Target, YdbS-like PH domain-containing protein from *Paenibacillus*: MSNSEELVLWEGKPAGISDRLKEKAKLGILNNTTYKITTQRIIIESGLIGKNIEEVELLRVRDLSVKQSLKDKLIGVGSVTVFSDDISNSSVIFEDIQDAHKVKDIIRKAVREEKSAHNISYRENL
Binder, an antibody Fv (VH, here HC, then VL, here LC; residues count sequentially along each chain) and the first template: VH: EVQLQESGPGLVQPSQSLSITCTVSGFSLTKYYLHWVRQSPGKGLEWLGVILAGPLAFYNAAFISRLSISKDNSKSQVFFKMNSLQTNDTAIYFCVRYAQGKRDGTYWGQGTLVTVSA VL: DVLMTQTPLSLPVSLGDQASISCRSSQTLLLSSGKTNLEWYLQKPGQSPKLLIYKVSNRISGVPDRFSGSGSGTDFTLKISRVEAADLGVYYCFQRLHIPPTFGGGTKLEIK

Modelled complex:
């Protein structure tokens, strides 16, 4: 059984003042969102008490995109959308992060690595 | 038995490049990550980077501009190369395999001393 | 980078004493997932560091039960209930929750 070490490759938080962050504040949600990319998954943790955790396995990622509005360009942030084969959640968004294109590239490389390691493990086990 | 051995140059002049080879046995580089850590009197233990089970490597941001890590799985070797050495890069350099679970061990090489001297 | 601050830097003891080593992180290591990759290592002179404790409080196989790790958030402690000669050396805490992983500055456990 392959039991790969899980290593945090990147972490970040929303950096900009967007309409979505203001909307969350109006709903009583504290701005306590953390994004992480590991060697196995993508993690979004939000909330202060009763935290919500969204996770997407790298093996289920299909595609990535970056979106950056004119306001976002002025403050150097963007959003990365991760599209997955997850039945319950076909996409998740890292909103308002610094260096969004670099973060997208990290996710793409980590996905490629995990899919490659999975194929290697199957052949070695057979 | 799991073993890791670092082989490096010992003495390096300032501005030159450092190459260290970690030779491993008792496990496959296709199943484990290999990390690099150094130890110096001035900064203690510092994590430098990792090469994953595939070819992908990640680096400490402080070193990313001058450090590369690669490997040859068939030779059971991991290659560490760092450019533009200065005297404060004098350290013992280790390759490390961290445990993946509570029944697995963490293994460090014996380390190789690299002295950067004018 | 997450700064790991160990105190004391030097801890002189008599054999049989209790020893307590503190490690404080500049950012919380408490995640809602319940996972905290905070480790303790012992390095004896002329040797590589050896892992003693992983995930705050779990002893590696072969580590005596007189070693105990505890803590959460930003404050972590390693206790040794009855120090033996084999326990002497430098202790390091290490976090793998934030990139890059970082070590504490070390605590030298030595005879008075």
């Amino acid at each position: 059984m392959s039991n790969s070490e899980e290593l945090v490759l990147w972490e970040g938080k929303p950096a900009g003042i967007s309409d979505r962050l203001k909307e969350k504040a109006k709903l009583g949600i504290l701005n306590n969102t953390t994004y992480k990319i590991t060697t196995q998954r993508i993690i979004i943790e939000s909330g202060l008490i009763g935290k919500n955790i969204e996770e997407v396995e790298l093996l289920r990622v299909r595609d990535l995109s970056v979106k950056q509005s004119l306001k976002d360009k002025l403050i150097g942030v963007g959003s990365v959308t991760v599209f997955s084969d997850d039945i319950s959640n076909s996409s998740v968004i890292f909103e308002d992060i610094q260096d969004a294109h670099k973060v997208k590239d990290i996710i793409r490389k980590a996905v490629r690595e995990e899919k490659s390691a999975h194929n290697i493990s199957y052949r070695e086990n057979l | 038995e799991v073993q890791l051995q670092e082989s490096g140059p010992g003495l390096v002049q300032p501005s030159q490049s450092l190459s260290i080879t970690c030779t491993v046995s008792g496990f496959s580089l296709t199943k484990y990550y290999l990390h690099w850590v150094r130890q110096s009197p001035g900064k203690g233990l510092e994590w430098l980077g990792v090469i994953l089970a595939g070819p992908l490597a990640f680096y400490n941001a402080a070193f990313i501009s001058r450090l590369s890590i690669s490997k040859d799985n068939s030779k059971s070797q991991v290659f560490f190369k760092m450019n533009s050495l200065q005297t404060n890069d004098t350290a013992i350099y280790f390759c490390v395999r961290y445990a993946q679970g509570k029944r697995d061990g963490t293994y460090w090489g014996q380390g190789t001393l690299v002295t950067v001297s004018a | 980078d997450v700064l790991m601050t160990q105190t004391p830097l030097s801890l002189p003891v008599s054999l049989g004493d209790q020893a307590s080593i503190s490690c404080r992180s500049s950012q919380t290591l408490l995640l809602s997932s319940g996972k905290t990759n905070l480790e303790w290592y012992l390095q004896k002179p002329g040797q590589s560091p050896k892992l003693l404790i992983y995930k705050v409080s779990n002893r590696i196989s072969g580590v005596p039960d007189r070693f105990s790790g505890s803590g959460s958030g930003t404050d972590f402690t390693l206790k040794i209930s009855r120090v033996e000669a084999a326990d002497l050396g430098v202790y390091y805490c290490f976090q793998r929750l934030h990139i890059p992983p970082t070590f504490g500055g070390g605590t030298k456990l030595e005879i008075k």

The structures and the effects on binding described here are computational predictions, made from modeled structures, and none has been tested experimentally.

## Trial 1: HC L52I and HC Y98F

What happens when Leu52 in CDR-H2 becomes isoleucine while Tyr98 in CDR-H3 becomes phenylalanine? The pair scores far below the template, which stays as it was. In the template, HC Leu52 rests against target Thr39 and Glu113, and HC Tyr98 makes only slight contact with target Glu5. The variant's binding mode can't be modeled with confidence, so its new contacts can't be read. Isoleucine is as greasy as leucine, so lost hydrophobicity is an unlikely cause, but the pair doesn't show which substitution matters.

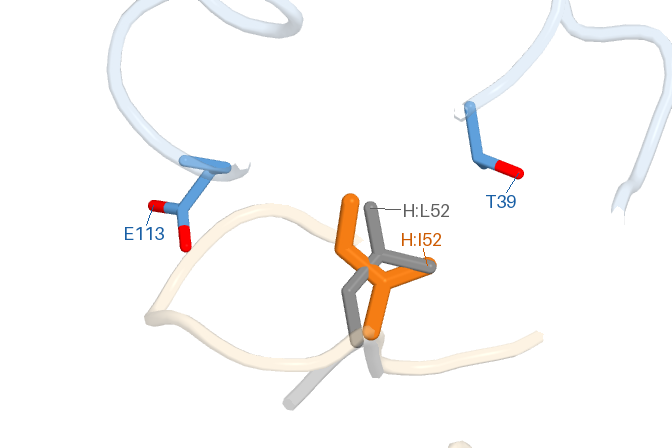
Close-up of HC L52I, with the old side chain in gray, the new one in orange and the target's Thr39 and Glu113 in blue. Here and below, any dashes link polar atoms that lie close in one sampled model; the description keeps to bonds found in a majority of the models.

## Trial 2: HC L52N and HC L56Q

Suppose two leucines of CDR-H2, Leu52 and Leu56, become the polar residues asparagine and glutamine. How does the variant compare? It is predicted to bind far worse, and neither substitution is kept. HC Leu52 lies against target Thr39 and Glu113, and HC Leu56 against target Lys109 and Glu113; the model settles on no reliable placement for their replacements. Trading greasy side chains for polar ones probably weakens this patch, though the two effects can't be separated.

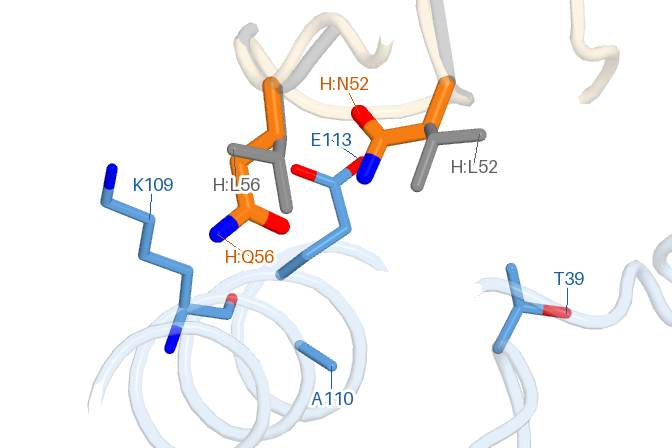
Close-up of HC L56Q and HC L52N, the variant laid onto the earlier design's pose, with target Thr39, Lys109, Ala110 and Glu113.

## Trial 3: HC Y33R

Tyr33 sits in CDR-H1. With acidic residues on the target, does arginine serve in its place? Predicted binding is greatly reduced, and the template keeps its tyrosine. HC Tyr33 lies against target Glu5 and Thr39 and hydrogen-bonds to Thr39 and to the backbone of Glu5. No trustworthy arrangement emerges for Arg33. A likely reason is that arginine's charge doesn't replace an aromatic ring that also carries a hydroxyl.

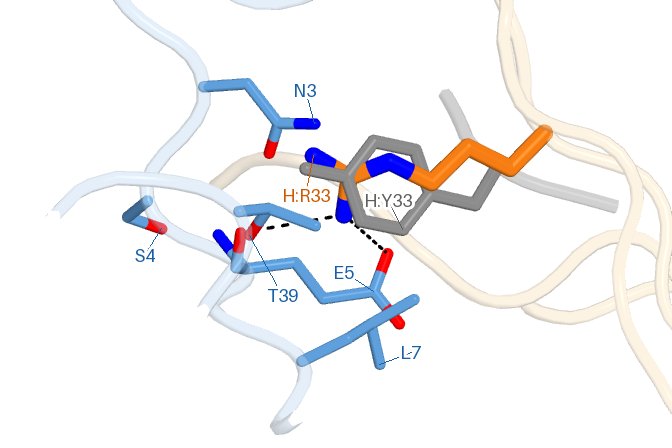
Close-up of HC Y33R with target Asn3, Ser4, Glu5, Leu7 and Thr39.

## Trial 4: HC S28Y

Also in CDR-H1, Ser28 becomes the much larger tyrosine. Does the added aromatic surface change anything? The predicted effect is close to nil, and the template is retained. Neither HC Ser28 nor HC Tyr28 holds a lasting contact with the target, which fits the flat result: a bigger side chain presumably helps only if it finds something to touch.

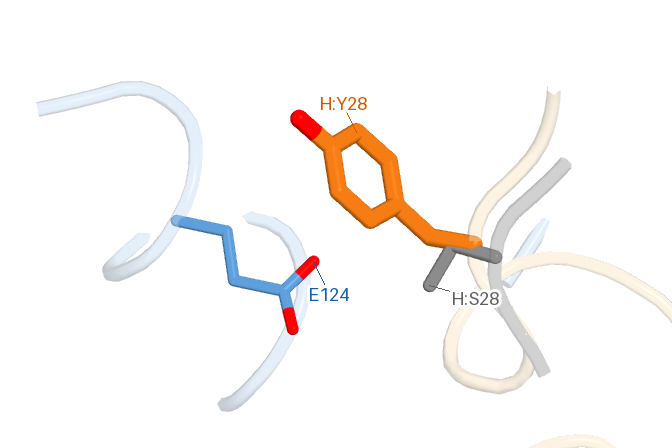
Close-up of HC S28Y with target Glu124.

## Trial 5: HC L52V

Here HC Leu52 changes alone, to valine, which is smaller but still hydrophobic. Is greasiness enough at this position? The variant ranks far lower than the template, so leucine stays. The contacts at stake are those with target Thr39 and Glu113, and once more the modeled complex is too uncertain to show what Val52 does. With no second substitution to share the blame, the result suggests that leucine's size and shape matter here, as well as its hydrophobicity.

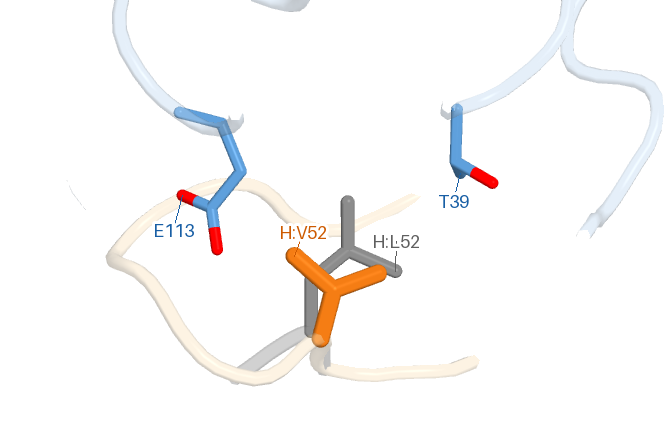
Close-up of HC L52V, the variant laid onto the earlier design's pose, with target Thr39 and Glu113.

## Trial 6: LC R96Q

On the light chain, Arg96 of CDR-L3 becomes glutamine, which is polar but uncharged. What does losing the charge do? The variant is predicted to bind worse, and arginine is kept. LC Arg96 forms a salt bridge with target Glu5; LC Gln96 has only a faint contact with target Val8. The loss of a positive charge facing a negative one is the probable reason.

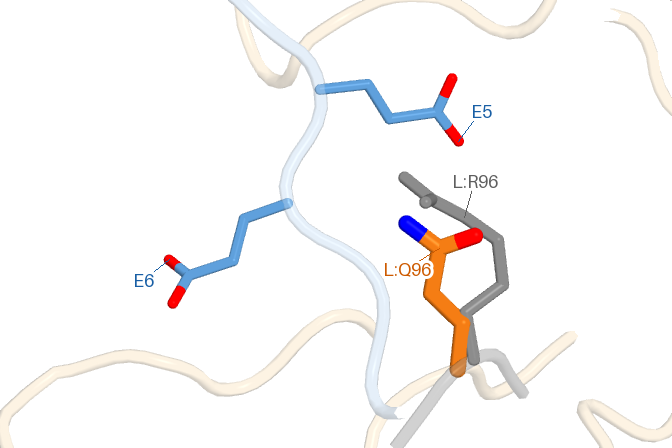
Close-up of LC R96Q with target Glu5 and Glu6.

## Trial 7: HC T30K

If charge can matter, what about placing a lysine at HC position 30, in CDR-H1, instead of threonine? Predicted binding is essentially unchanged, and the template stands. HC Thr30 only grazes target Glu124, and HC Lys30 gains no stable contact of its own, although LC Ile99 now also touches target Glu11. A positive charge in an acidic neighborhood apparently adds little unless it settles into a lasting pairing.

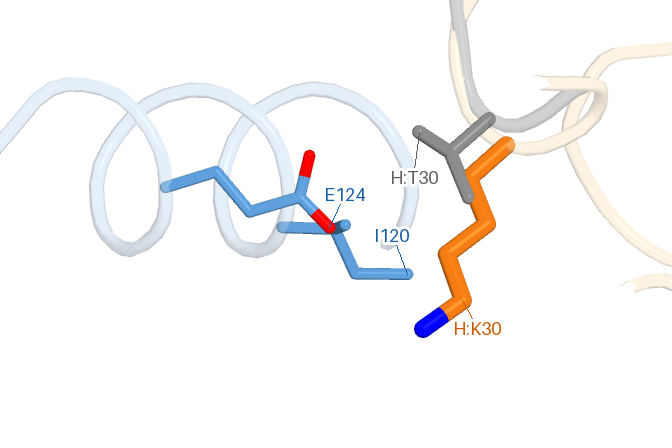
Close-up of HC T30K with target Ile120 and Glu124.

## Trial 8: HC Y33F and HC Y98E

Phenylalanine keeps the ring of HC Tyr33 but drops its hydroxyl. What if that comes together with glutamate at HC position 98? The double variant scores far below the template, and neither substitution is carried forward. HC Tyr33 has its hydrogen bonds to target Thr39 and the Glu5 backbone to lose, while HC Tyr98 touches Glu5 only lightly. The new contacts can't be judged from so uncertain a model. The missing hydroxyl and a new negative charge near Glu5 are both plausible causes, and the trial doesn't separate them.

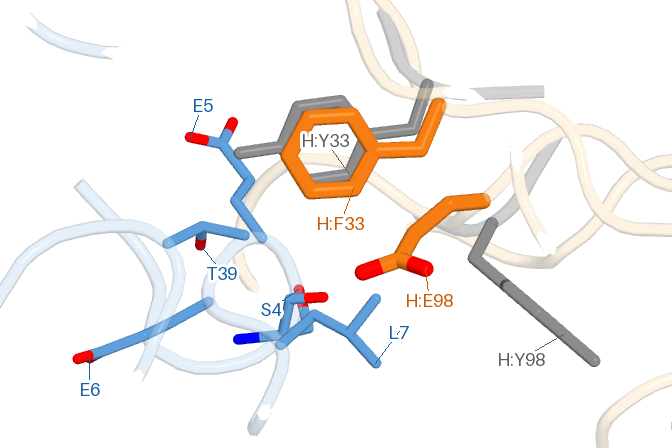
Close-up of HC Y33F and HC Y98E with target Ser4, Glu5, Glu6, Leu7 and Thr39.

## Trial 9: HC P55L and LC L97K

One substitution falls in each chain: Pro55 of CDR-H2 becomes leucine, and Leu97 of CDR-L3 becomes lysine. Does the pair help? The predicted effect is strongly negative, and the template is unchanged. Both original residues make only marginal contacts, HC Pro55 with target Glu113 and LC Leu97 with target Val8, Glu11 and Lys36. Those contacts alone don't explain so large a drop, and the variant has no dependable model to consult. Lysine's charge near target Lys36 may be unwelcome, but that is only a possibility.

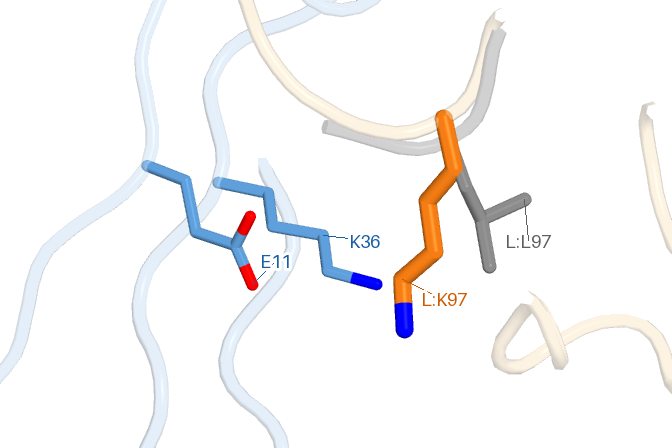
Close-up of LC L97K with target Glu11 and Lys36.

## Trial 10: LC K35E

In CDR-L1, Lys35 becomes glutamate, a full reversal of charge. Which way does it go? The variant ranks higher, so LC Glu35 enters the template. Yet neither the old lysine nor the new glutamate shows a persistent contact with the target, so the contacts leave the gain unexplained.

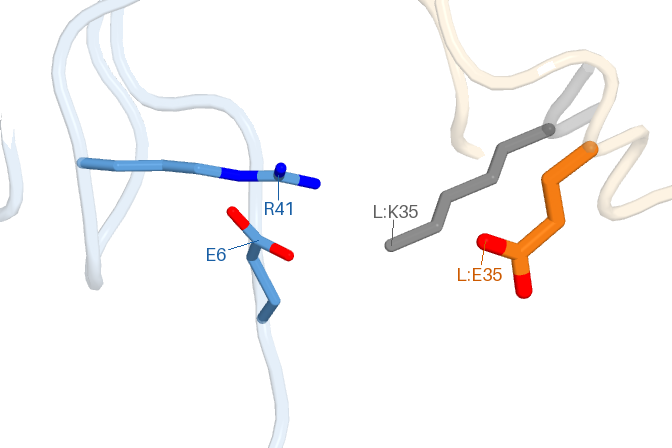
Close-up of LC K35E with target Glu6 and Arg41.

## Trial 11: LC H98Y

With LC Glu35 in place, His98 of CDR-L3 becomes tyrosine. Is the larger aromatic an advantage? Predicted binding is improved, and LC Tyr98 joins the template. LC His98 touches and hydrogen-bonds to target Glu11; LC Tyr98 instead lies against target Val8 and hydrogen-bonds to Lys36. Elsewhere, LC Leu31 now meets target Ile43 and LC Ser32 hydrogen-bonds to Glu55, while some heavy-chain contacts, such as HC Val50 with Leu7, disappear. Tyrosine probably suits this spot because it offers both a broad ring and a hydroxyl.

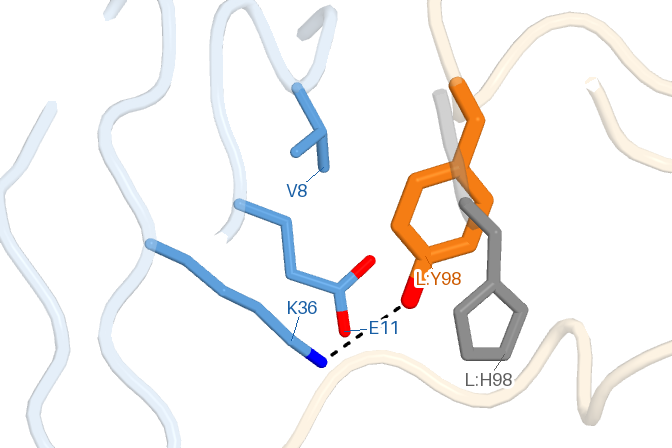
Close-up of LC H98Y with target Val8, Glu11 and Lys36.

## Trial 12: LC L31N

Now Leu31 of CDR-L1 becomes asparagine, polar and a little smaller. Does the template tolerate it? It is predicted to bind far worse, and leucine remains. LC Leu31 rests against target Glu6 and Ile43, whereas LC Asn31 finds no durable partner, and the neighboring LC Ser32 loses its hydrogen bond to target Glu55. A polar side chain is likely a poor match for the hydrophobic Ile43.

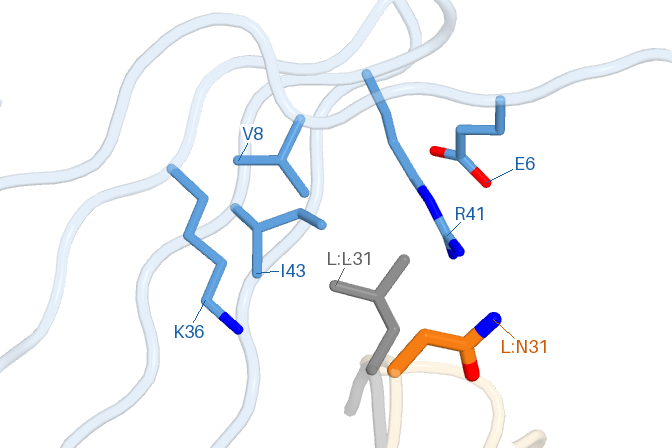
Close-up of LC L31N with target Glu6, Val8, Lys36, Arg41 and Ile43.

## Trial 13: HC G54P and LC R96G

Gly54 of CDR-H2 becomes proline, and LC Arg96 becomes glycine. How does this fare? The variant ranks far lower, and both original residues stay. HC Gly54 gives a backbone hydrogen bond to target Glu113, and LC Arg96 a salt bridge to target Glu5. The variant's own contacts are too poorly defined to report. Glycine can't supply arginine's charge, and rigid proline may disturb the loop; how much each contributes is unknown.

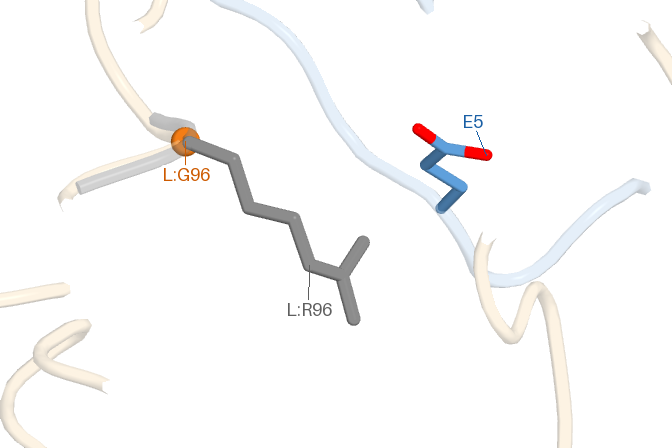
Close-up of LC R96G, the variant laid onto the earlier design's pose, with target Glu5.

## Trial 14: HC Q100G and LC S33K

Gln100 of CDR-H3 loses its side chain to glycine, while Ser33 of CDR-L1 becomes lysine. What is the net effect? Predicted binding is about the same, so the template stays. HC Gln100 touches and hydrogen-bonds to target Asn3; HC Gly100 gives that up but keeps backbone hydrogen bonding to Ser4. LC Ser33 hydrogen-bonds to target Arg41, and LC Lys33 makes no steady contact. Contacts of LC Tyr98 with Lys36 and LC Ile99 with Val8 also go. So many losses would suggest a decline, and the contacts don't explain why none is predicted.

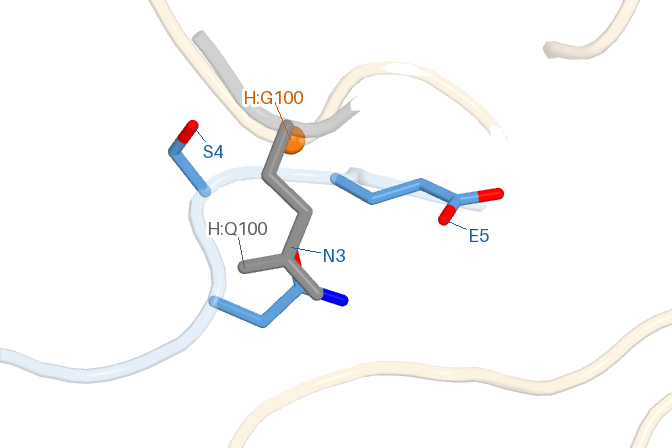
Close-up of HC Q100G with target Asn3, Ser4 and Glu5.

## Trial 15: HC P55G and HC F58Y

Two CDR-H2 substitutions come together: Pro55 becomes glycine, and Phe58 becomes tyrosine. Better or worse? The pair scores above the template, and both are carried forward. HC Pro55 has only a glancing contact with target Glu113, while HC Gly55 makes a backbone hydrogen bond to it. HC Tyr58 lies against target Leu9 just as HC Phe58 did, and HC Thr30 now rests against Glu124. The flexible glycine may let the loop meet Glu113 more closely, but the gain belongs to the pair.

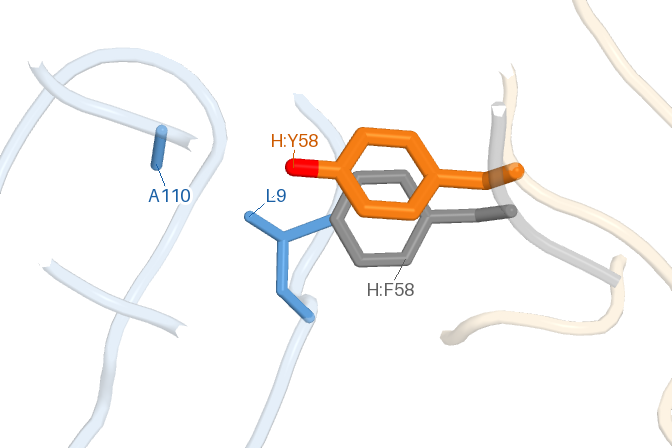
Close-up of HC F58Y with target Leu9 and Ala110.

## Trial 16: HC S28H and HC H35Y

In CDR-H1, Ser28 becomes histidine and His35 becomes tyrosine. Do two larger rings serve better? The predicted effect is strongly negative, and the template is left alone. HC His28 does gain contact with target Glu124, which HC Ser28 merely brushes. HC His35, however, hydrogen-bonds to target Glu5, and HC Tyr35 keeps no stable contact. That lost hydrogen bond is a reasonable suspect, though the trial can't isolate it.

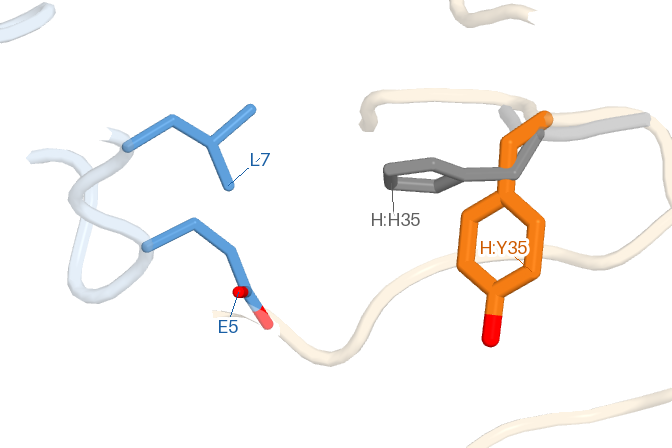
Close-up of HC H35Y with target Glu5 and Leu7.

## What this target wants from a binder

The best design carries LC K35E, LC H98Y, HC P55G and HC F58Y, and is predicted to bind far better than the starting design: VH: EVQLQESGPGLVQPSQSLSITCTVSGFSLTKYYLHWVRQSPGKGLEWLGVILAGGLAYYNAAFISRLSISKDNSKSQVFFKMNSLQTNDTAIYFCVRYAQGKRDGTYWGQGTLVTVSA VL: DVLMTQTPLSLPVSLGDQASISCRSSQTLLLSSGETNLEWYLQKPGQSPKLLIYKVSNRISGVPDRFSGSGSGTDFTLKISRVEAADLGVYYCFQRLYIPPTFGGGTKLEIK

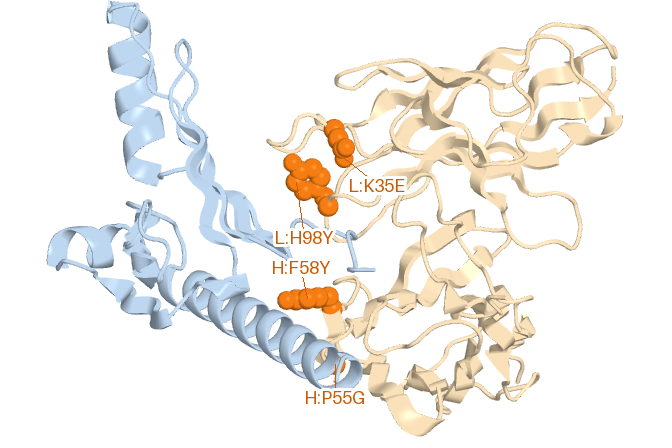
The whole final complex, with the target in pale blue, the binder in pale orange and the side chains that differ from the start as orange spheres.

Around target Glu5, the predictions favor tyrosine at HC 33, histidine at HC 35 and a positive charge at LC 96. Arginine at HC 33 and glutamine at LC 96 each do worse alone; the case for HC His35 rests on a paired trial.

Near target Glu113, they favor leucine at HC 52, where even valine falls far short. Leucine at HC 56 and glycine at HC 54 and HC 55 also look suitable, on evidence from pairs only. The backbones of HC 53 to 56 all hydrogen-bond to Glu113 in the final model, so a proline at HC 54 looks risky.

On the light chain, a hydrophobic leucine at LC 31 suits target Ile43, and tyrosine at LC 98 suits the mixed surface of Val8, Glu11 and Lys36. Glutamate at LC 35 is favored for reasons the contacts don't reveal.

HC 28 and HC 30 look more permissive: tyrosine at the first and lysine at the second change little. The broad caution is against putting polar residues where leucine meets the target, and against expecting added size or charge to help without a lasting contact.